# Replacements in a minibinder against a Rahnella DUF5680 domain-containing protein

Target sequence: MKDFLIEANRFLYTAPDTLIIRKSPQNDVNLIEYSRDNYSYRNYFTEGKIVFGQIIISLNNNPIWCMQFNGGATIPSLDERTMRNLRFIARKNRGQADHRYPIRGPRESIYADLHYFNDVFGCLDKFQGHEFIQSQGETCFKMKFCGGSLC

Starting binder: MKLTKEDKKLLLKYGFTEEEIEKLSKLKDAEEIMEFIEEIYEKYKDEPNGELRYEVLMDIVFEFAKDDPEFKKELIRMMLKKSK

The two are predicted to dock like this:
Amino acid sequence: MKDFLIEANRFLYTAPDTLIIRKSPQNDVNLIEYSRDNYSYRNYFTEGKIVFGQIIISLNNNPIWCMQFNGGATIPSLDERTMRNLRFIARKNRGQADHRYPIRGPRESIYADLHYFNDVFGCLDKFQGHEFIQSQGETCFKMKFCGGSLC
Amino acid sequence: MKLTKEDKKLLLKYGFTEEEIEKLSKLKDAEEIMEFIEEIYEKYKDEPNGELRYEVLMDIVFEFAKDDPEFKKELIRMMLKKSK
């Protein structure tokens, strides 16, 4: 499961043969899917100033791992365009996930004047944390998350 | 900006037209590129896989900028700029 989570985070959006983005048929939220062998990764999320979502990893169609996340802009004047761009920065960090940092990627990354942080407490079986982006020392984006094994 | 053969293949697979790909290849500064990305987002946001076009463009642009710190700085500045 750990290897699959890392793979999904790296190849999301760049593995076109396995990537599916669509509206969920049940609740009209976005759904990003990635599958390999008997594993599936499903990220259900809303868009806007506030993001709410969940990731479910399944093996043989049985849920085995999950992560809930919520957050968004921490500055009221940020528009949806800027929020979308900040979410992209957070996604770049997730694409750098590895065996040392399998949950949302490294603890820190620098993108010119933007400084990304990812604080994870616990392990894959049971974790919580938050990620945030600072511009000139001011937090402009923050996402909380938690999750773990379902079996 | 200089697109590789693989970049063009990826853009075609995600439904970009050859006209859109050629327009992108002629853009040189961060402001023009970010406005193009916003135009693509607005054009396709209500279509199936519309969000994918934004994400693919951003990945290509950031890979192009990876070894040019001044260009990357300008991209980030444009990303934080309000839409008016």

All structures and outcomes here are computed predictions, not measurements.

## p.Met58His

Each variant is compared with its parent, the best design so far, initially the starting binder. Binder Met58, in helix 4, rests against target Phe88. Should p.Met58His be avoided? Yes, predicted binding drops sharply.

No reliable complex emerges. Histidine is more polar and rigid than methionine, and probably fits poorly against the phenyl ring.

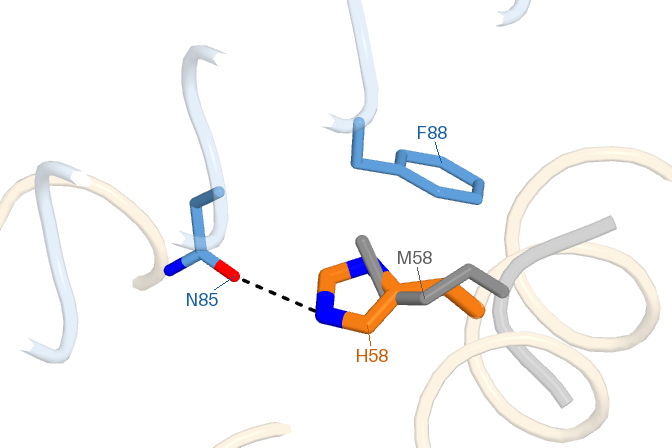
The p.Met58His site near target Asn85 and Phe88, with the old side chain gray, the new one orange and target residues blue. Throughout, dashed lines are the polar contacts of just the one model drawn; the description keeps to bonds found in a majority of the models.

## p.Phe62Tyr

One turn along, binder Phe62 touches target Phe88 and Ile89. If p.Phe62Tyr were made, would you expect a stronger or weaker binder? Much weaker, by prediction.

The binder cannot be placed with confidence. Tyrosine adds only a hydroxyl, which may be costly to bury among these nonpolar side chains.

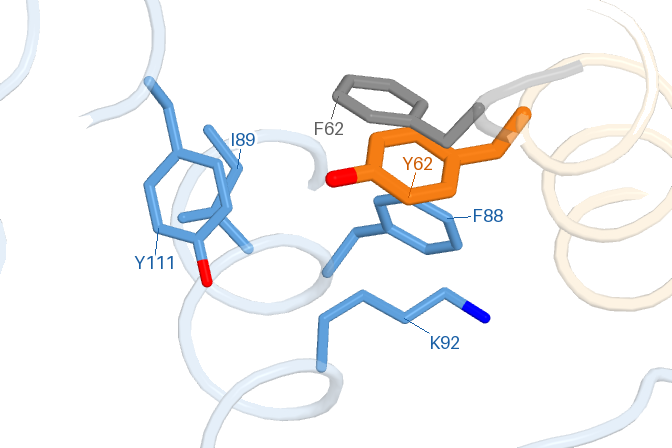
The p.Phe62Tyr site with target Phe88, Ile89, Lys92 and Tyr111.

## p.Tyr54Trp

Binder Tyr54, also in helix 4, lies against target Arg84 and Phe88 and hydrogen-bonds to Asn85 and the Arg84 backbone. Does p.Tyr54Trp render the binder less effective? Yes, it is predicted to be far less effective.

The pose becomes uncertain. Tryptophan is bulkier and lacks the hydroxyl, so it probably cannot reproduce tyrosine's blend of packing and hydrogen bonding.

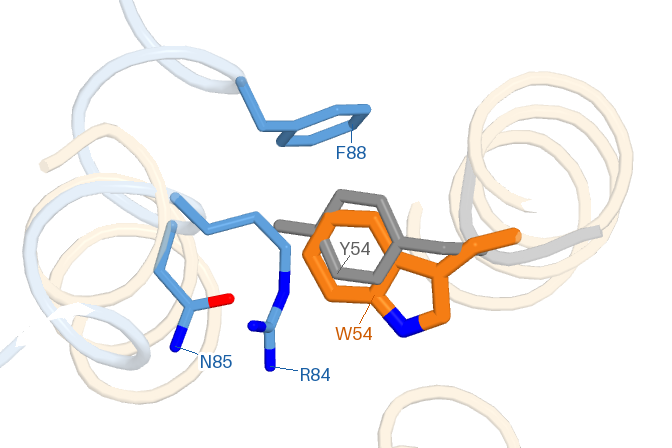
The p.Tyr54Trp variant overlaid on the parent's pose, with target Arg84, Asn85 and Phe88.

## p.Glu55Tyr

Binder Glu55 contacts target Tyr13 and forms a salt bridge with Arg91. Does p.Glu55Tyr confer improved recognition of the target? No, predicted recognition worsens greatly.

Tyrosine cannot form a salt bridge, but without a trustworthy pose, the cause remains open.

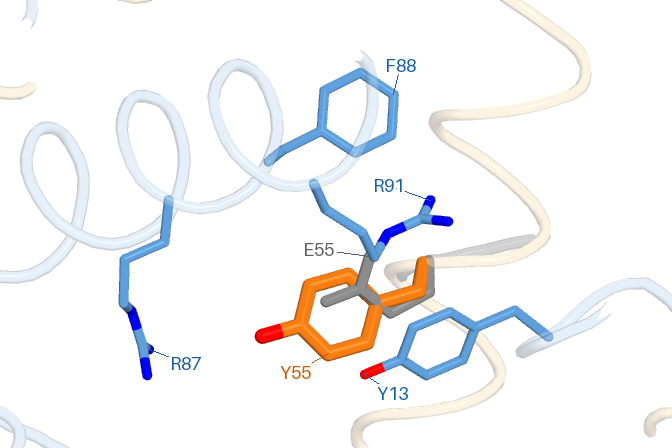
The p.Glu55Tyr variant overlaid on the parent's pose, with target Tyr13, Arg87, Phe88 and Arg91.

## p.Glu51Lys, p.Asp59Asn and p.Lys73Leu

In the binder, loop residue Glu51 sits near the like-charged target Glu47. Asp59 touches target Phe88 and pairs with Arg91 and Lys92, while Lys73, in helix 5, grazes target Ala112 and Asp113. Is the variant with p.Glu51Lys, p.Asp59Asn and p.Lys73Leu worth pursuing? No, it is predicted to bind far worse.

No dependable pose is found. Neutralizing Asp59 opposite a positive patch is a plausible cause, though the replacements cannot be separated.

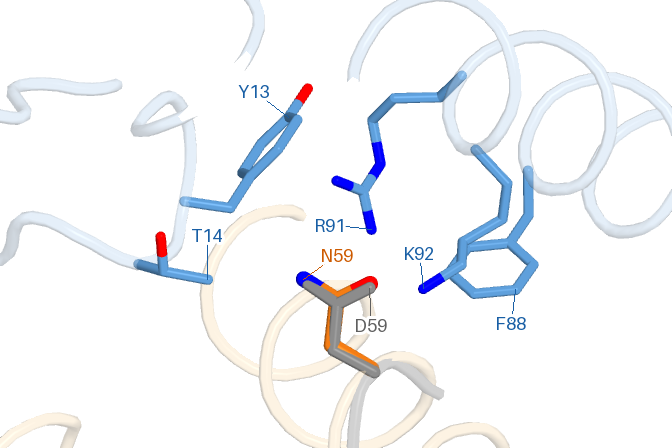
The p.Asp59Asn site overlaid on the parent's pose, with target Phe88, Arg91 and Lys92.

## p.Glu35Gln, p.Met58Gln and p.Asp59Trp

Binder Glu35, in helix 3, forms a salt bridge with target Arg81, while Met58 and Asp59 meet target Phe88, and Asp59 also pairs with Arg91 and Lys92. Which way does affinity move with p.Glu35Gln, p.Met58Gln and p.Asp59Trp? Steeply downward, in the prediction.

The binder's position is unresolved. Lost negative charges, a polar group beside Phe88 and added bulk could each contribute.

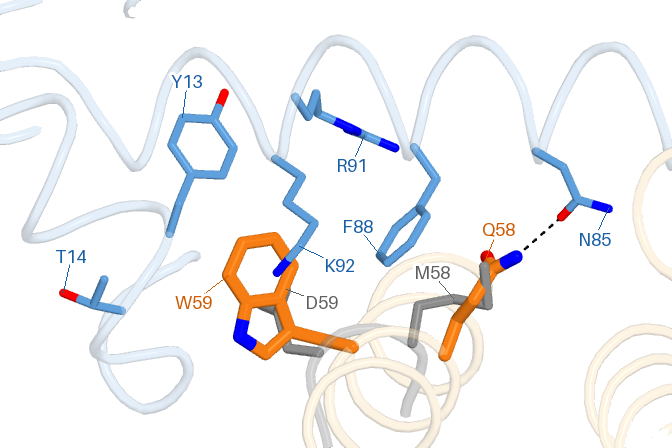
The p.Asp59Trp and p.Met58Gln sites with target Asn85, Phe88, Arg91 and Lys92.

## p.Leu52Pro

Binder Leu52, at the start of helix 4, touches target Ile21. Should p.Leu52Pro be avoided? No, it boosts predicted binding, and this variant becomes the parent.

Proline still touches Ile21, so that contact does not explain the gain. Proline is often well tolerated in a helix's first turn, and may steady this helix by restricting the backbone.

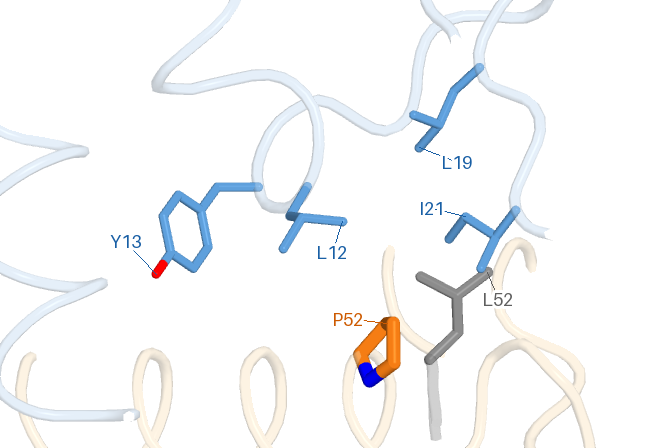
The p.Leu52Pro site with target Leu12, Tyr13, Leu19 and Ile21.

## p.Tyr41Gln, p.Met58His and p.Leu80Met

Binder Tyr41 in helix 3, Met58 in helix 4 and Leu80 in helix 5 lean on target Arg84, Phe88 and Leu114, respectively. With p.Tyr41Gln, p.Met58His and p.Leu80Met, would you expect a stronger or weaker binder? The prediction is much weaker.

No convincing complex forms. His58 was damaging alone in the starting binder and may suffice here, so we learn little about the other replacements.

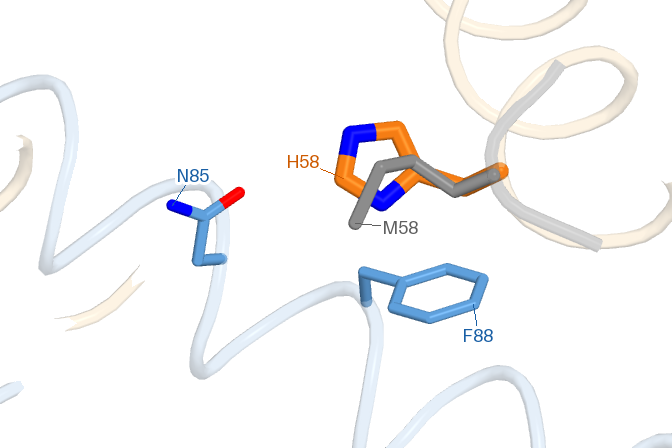
The p.Met58His site overlaid on the parent's pose, with target Asn85 and Phe88.

## p.Glu55Tyr, revisited

In the current parent, binder Glu55 packs against target Phe88 and Arg91, with a salt bridge to the latter. Does p.Glu55Tyr make this binder less effective? No, it is predicted to be about equally effective, and the parent stays.

Tyrosine keeps the packing without the salt bridge. Binder Lys13 and Tyr14 gain contacts with target Asp17 and Pro16, and Glu35 pairs with target Arg81, while binder Lys81 loses a hydrogen bond to that arginine. The same replacement was very harmful before, so Pro52 may make the interface more forgiving.

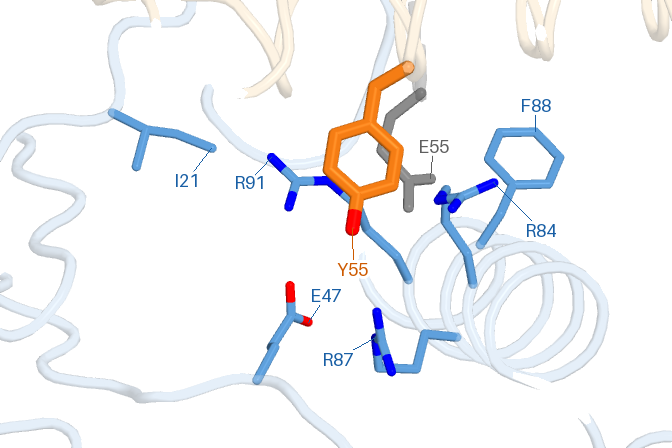
The p.Glu55Tyr site with target Arg84, Arg87, Phe88 and Arg91.

## p.Phe62Tyr, revisited

Binder Phe62 now nestles against target Phe88, Lys92 and Tyr111. Does p.Phe62Tyr improve recognition in this setting? No, computed recognition is far poorer.

The pose shifts, and Tyr62 retains only Tyr111. Binder Pro52 and Lys73 leave target Ile21 and Ala112, despite gains for binder Tyr14 and Glu35. In both backgrounds, the hydroxyl seems not to fit.

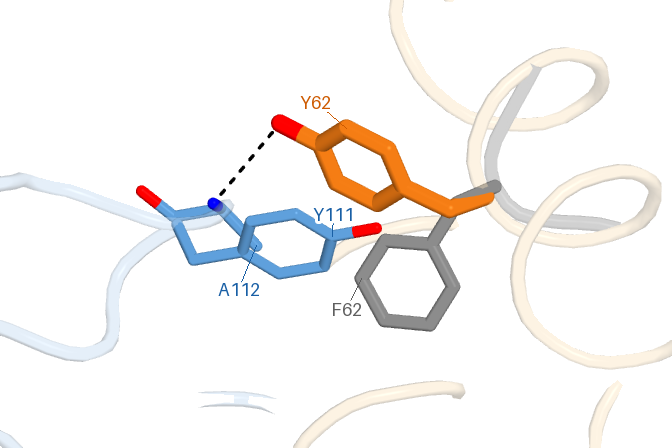
The p.Phe62Tyr site with target Tyr111 and Ala112, the parent overlaid on the variant's pose.

## p.Glu51Asn, p.Lys72Gln and p.Ile76Ala

Binder Glu51 pairs with target Arg87 but also lies near Glu47. In helix 5, Lys72 has no persistent partner, and Ile76 touches target Tyr111, Ala112 and Leu114. Is the variant with p.Glu51Asn, p.Lys72Gln and p.Ile76Ala worth pursuing? Yes, it is predicted to bind better, and all three replacements pass into the new parent.

The pose shifts. Asn51 has no lasting contact, Gln72 reaches target Ala112, and Ala76 meets Asp113 and Leu114. Binder Tyr14 gains packing and hydrogen bonds with target Asp17, while the binder's Pro52, Phe62 and Lys73 lose target Ile21, Lys92 and Ala112, respectively. Relieved repulsion and a smaller side chain may let the binder settle differently, but no single replacement can take credit.

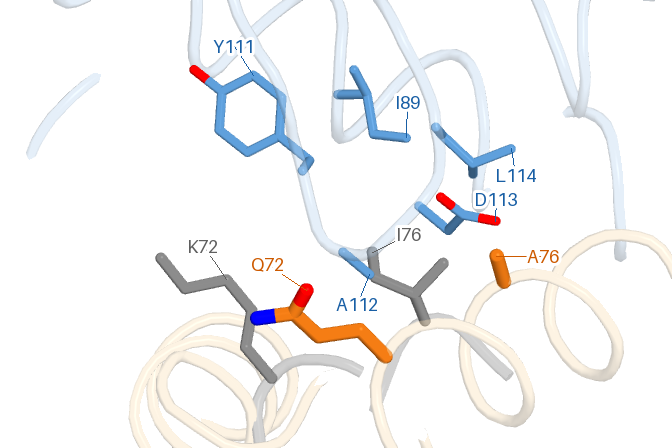
The p.Ile76Ala and p.Lys72Gln sites with target Tyr111, Ala112, Asp113 and Leu114.

## p.Glu35Lys

Binder Glu35 forms a salt bridge with target Arg81 in this parent. Which direction does affinity move with p.Glu35Lys? Downward, according to the prediction.

Lys35 finds no steady partner. The charge reversal removes an attraction and probably adds repulsion from the arginine.

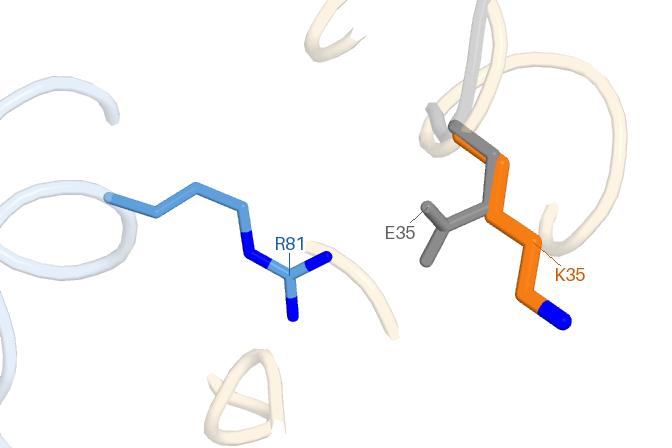
The p.Glu35Lys site with target Arg81.

## p.Tyr41Gln, p.Asn49Ser and p.Tyr54Trp

Binder Tyr41 rests on target Arg84, and loop residue Asn49 brushes target Ile20. Tyr54 holds target Arg84, Asn85 and Phe88. Should combining p.Tyr41Gln, p.Asn49Ser and p.Tyr54Trp be avoided? Yes, predicted binding falls a long way.

The binder adopts a different pose, with Gln41 and Trp54 against target Lys49 and Ile50, and Ser49 only skimming the surface. Trp54 is the likeliest cause, given its earlier effect alone.

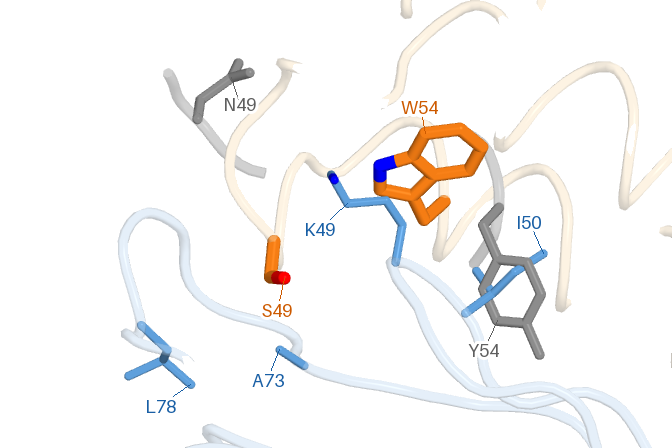
The p.Tyr54Trp and p.Asn49Ser sites with target Lys49, Ile50, Ala73 and Leu78, the parent overlaid on the variant's pose.

## p.Tyr54Ile

Binder Tyr54 packs against target Arg84 and Phe88 and hydrogen-bonds to Arg84 and Asn85. If p.Tyr54Ile were made, would you expect a stronger or weaker binder? Far weaker, as modelled.

No credible pose remains. With both a larger and a smaller hydrophobic side chain faring badly, the site appears to need tyrosine's shape and hydroxyl.

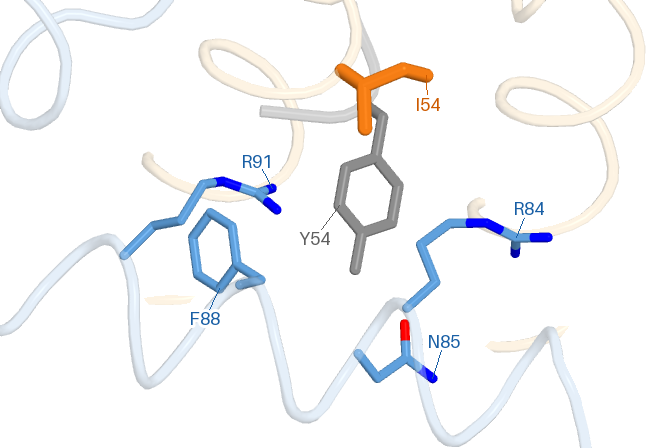
The p.Tyr54Ile variant overlaid on the parent's pose, with target Arg84, Asn85, Phe88 and Arg91.

## p.Tyr14Arg, p.Glu38Val and p.Met58Leu

Binder Tyr14, in helix 1, covers target Pro16 and Asp17 and hydrogen-bonds to the latter. Glu38 touches target Arg81 and pairs with Arg84, and Met58 meets target Phe88. Do p.Tyr14Arg, p.Glu38Val and p.Met58Leu render the binder less effective? Yes, predicted binding is much poorer.

The binder docks differently. Arg14 and Val38 lack stable contacts, and Leu58 lies against target Phe52 and Asn70. Disturbing several anchors at once probably undoes the pose, but their shares are unknown.

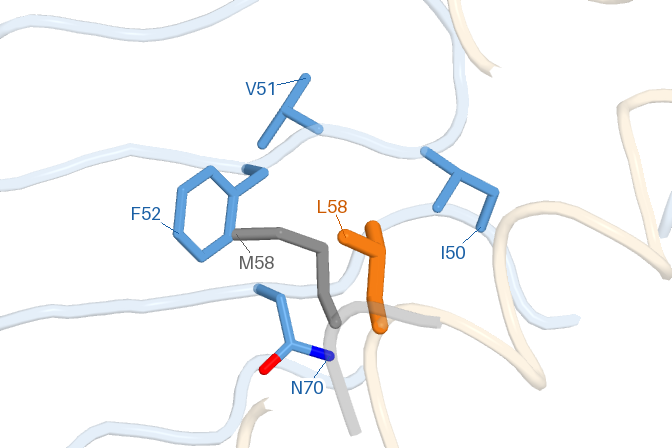
The p.Met58Leu site with target Ile50, Val51, Phe52 and Asn70, the parent overlaid on the variant's pose.

## p.Gln72Arg, p.Leu80Ser and p.Ser83Glu

Binder Gln72 touches target Ala112, Leu80 sits against target Leu86 and Leu114, and Ser83, in the tail, hydrogen-bonds to target Asp79. Do p.Gln72Arg, p.Leu80Ser and p.Ser83Glu confer improved recognition? No, modelled recognition worsens.

Arg72 gains a salt bridge to target Asp113, and Ser80 a hydrogen bond to target Ser135. However, the leucine packing is gone, Glu83 faces the like-charged Asp79, and the binder's Lys73, Met79 and Lys82 lose contacts. These costs seem to outweigh the gains, although none is isolated.

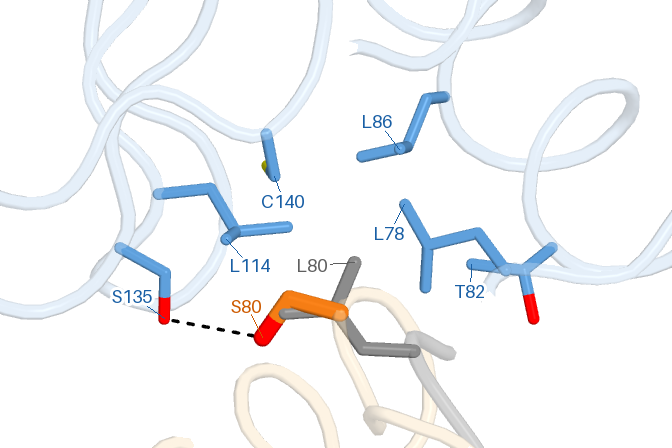
The p.Leu80Ser site with target Leu86, Leu114, Ser135 and Cys140.

## p.Met58Trp

Binder Met58 still lies against target Phe88. Is the p.Met58Trp variant worth pursuing? No, it is expected to bind far worse.

Tryptophan keeps the Phe88 contact, and binder Met34 and Pro52 gain others. But binder Lys13 loses its salt bridge to target Asp17, and Tyr14 and Tyr54 lose hydrogen bonds to the target backbone. Like histidine, this rigid ring may fit less well than flexible methionine, and here it seems to unsettle other anchors.

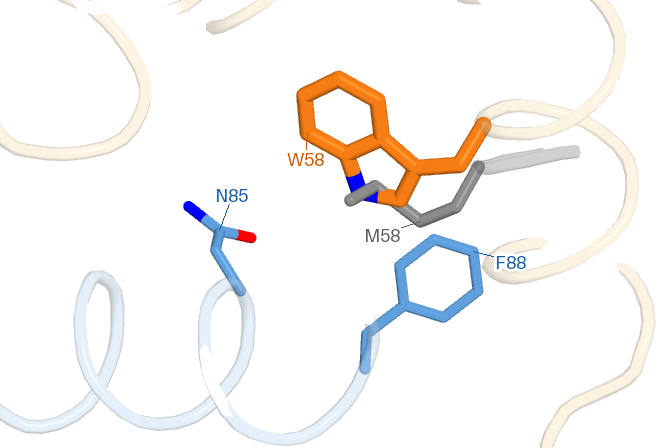
The p.Met58Trp site with target Asn85 and Phe88.

## What the predictions favor

The best design carries p.Glu51Asn, p.Leu52Pro, p.Lys72Gln and p.Ile76Ala. It is predicted to bind better than the starting binder, with a confidently modelled interface.

Final binder: MKLTKEDKKLLLKYGFTEEEIEKLSKLKDAEEIMEFIEEIYEKYKDEPNGNPRYEVLMDIVFEFAKDDPEFQKELARMMLKKSK

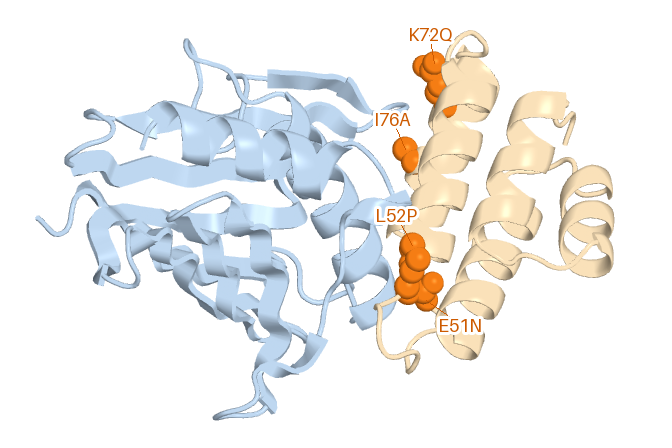
The final complex, with the target pale blue, the binder pale orange and side chains that differ from the start as orange spheres.

The predictions favor a close fit around target Phe88, supplied by binder helix 4: hydrogen-bonding tyrosine at 54, flexible methionine at 58 and phenylalanine at 62. Proline suits the start of that helix.

Acidic binder residues complement the target's positive charges, with Glu35 facing Arg81, Glu38 facing Arg84, Glu55 facing Arg91 and Asp59 facing Lys92. Glu35 has the clearest individual support, while Glu55 can give way to tyrosine once Pro52 is present.

At the edges, binder Lys13 and Tyr14 hold target Asp17, and Ser83 bonds to target Asp79. Nonpolar binder Met79 and Leu80 cover target Leu86, Ile89 and Leu114. Asn51, Gln72 and Ala76 are supported only as a set.

The predictions argue against tryptophan or isoleucine at binder position 54, histidine or tryptophan at 58, tyrosine at 62 and a positive charge at 35. More tentatively, they discourage losing the acid at 59, or pairing a polar residue at 80 with an acid at 83.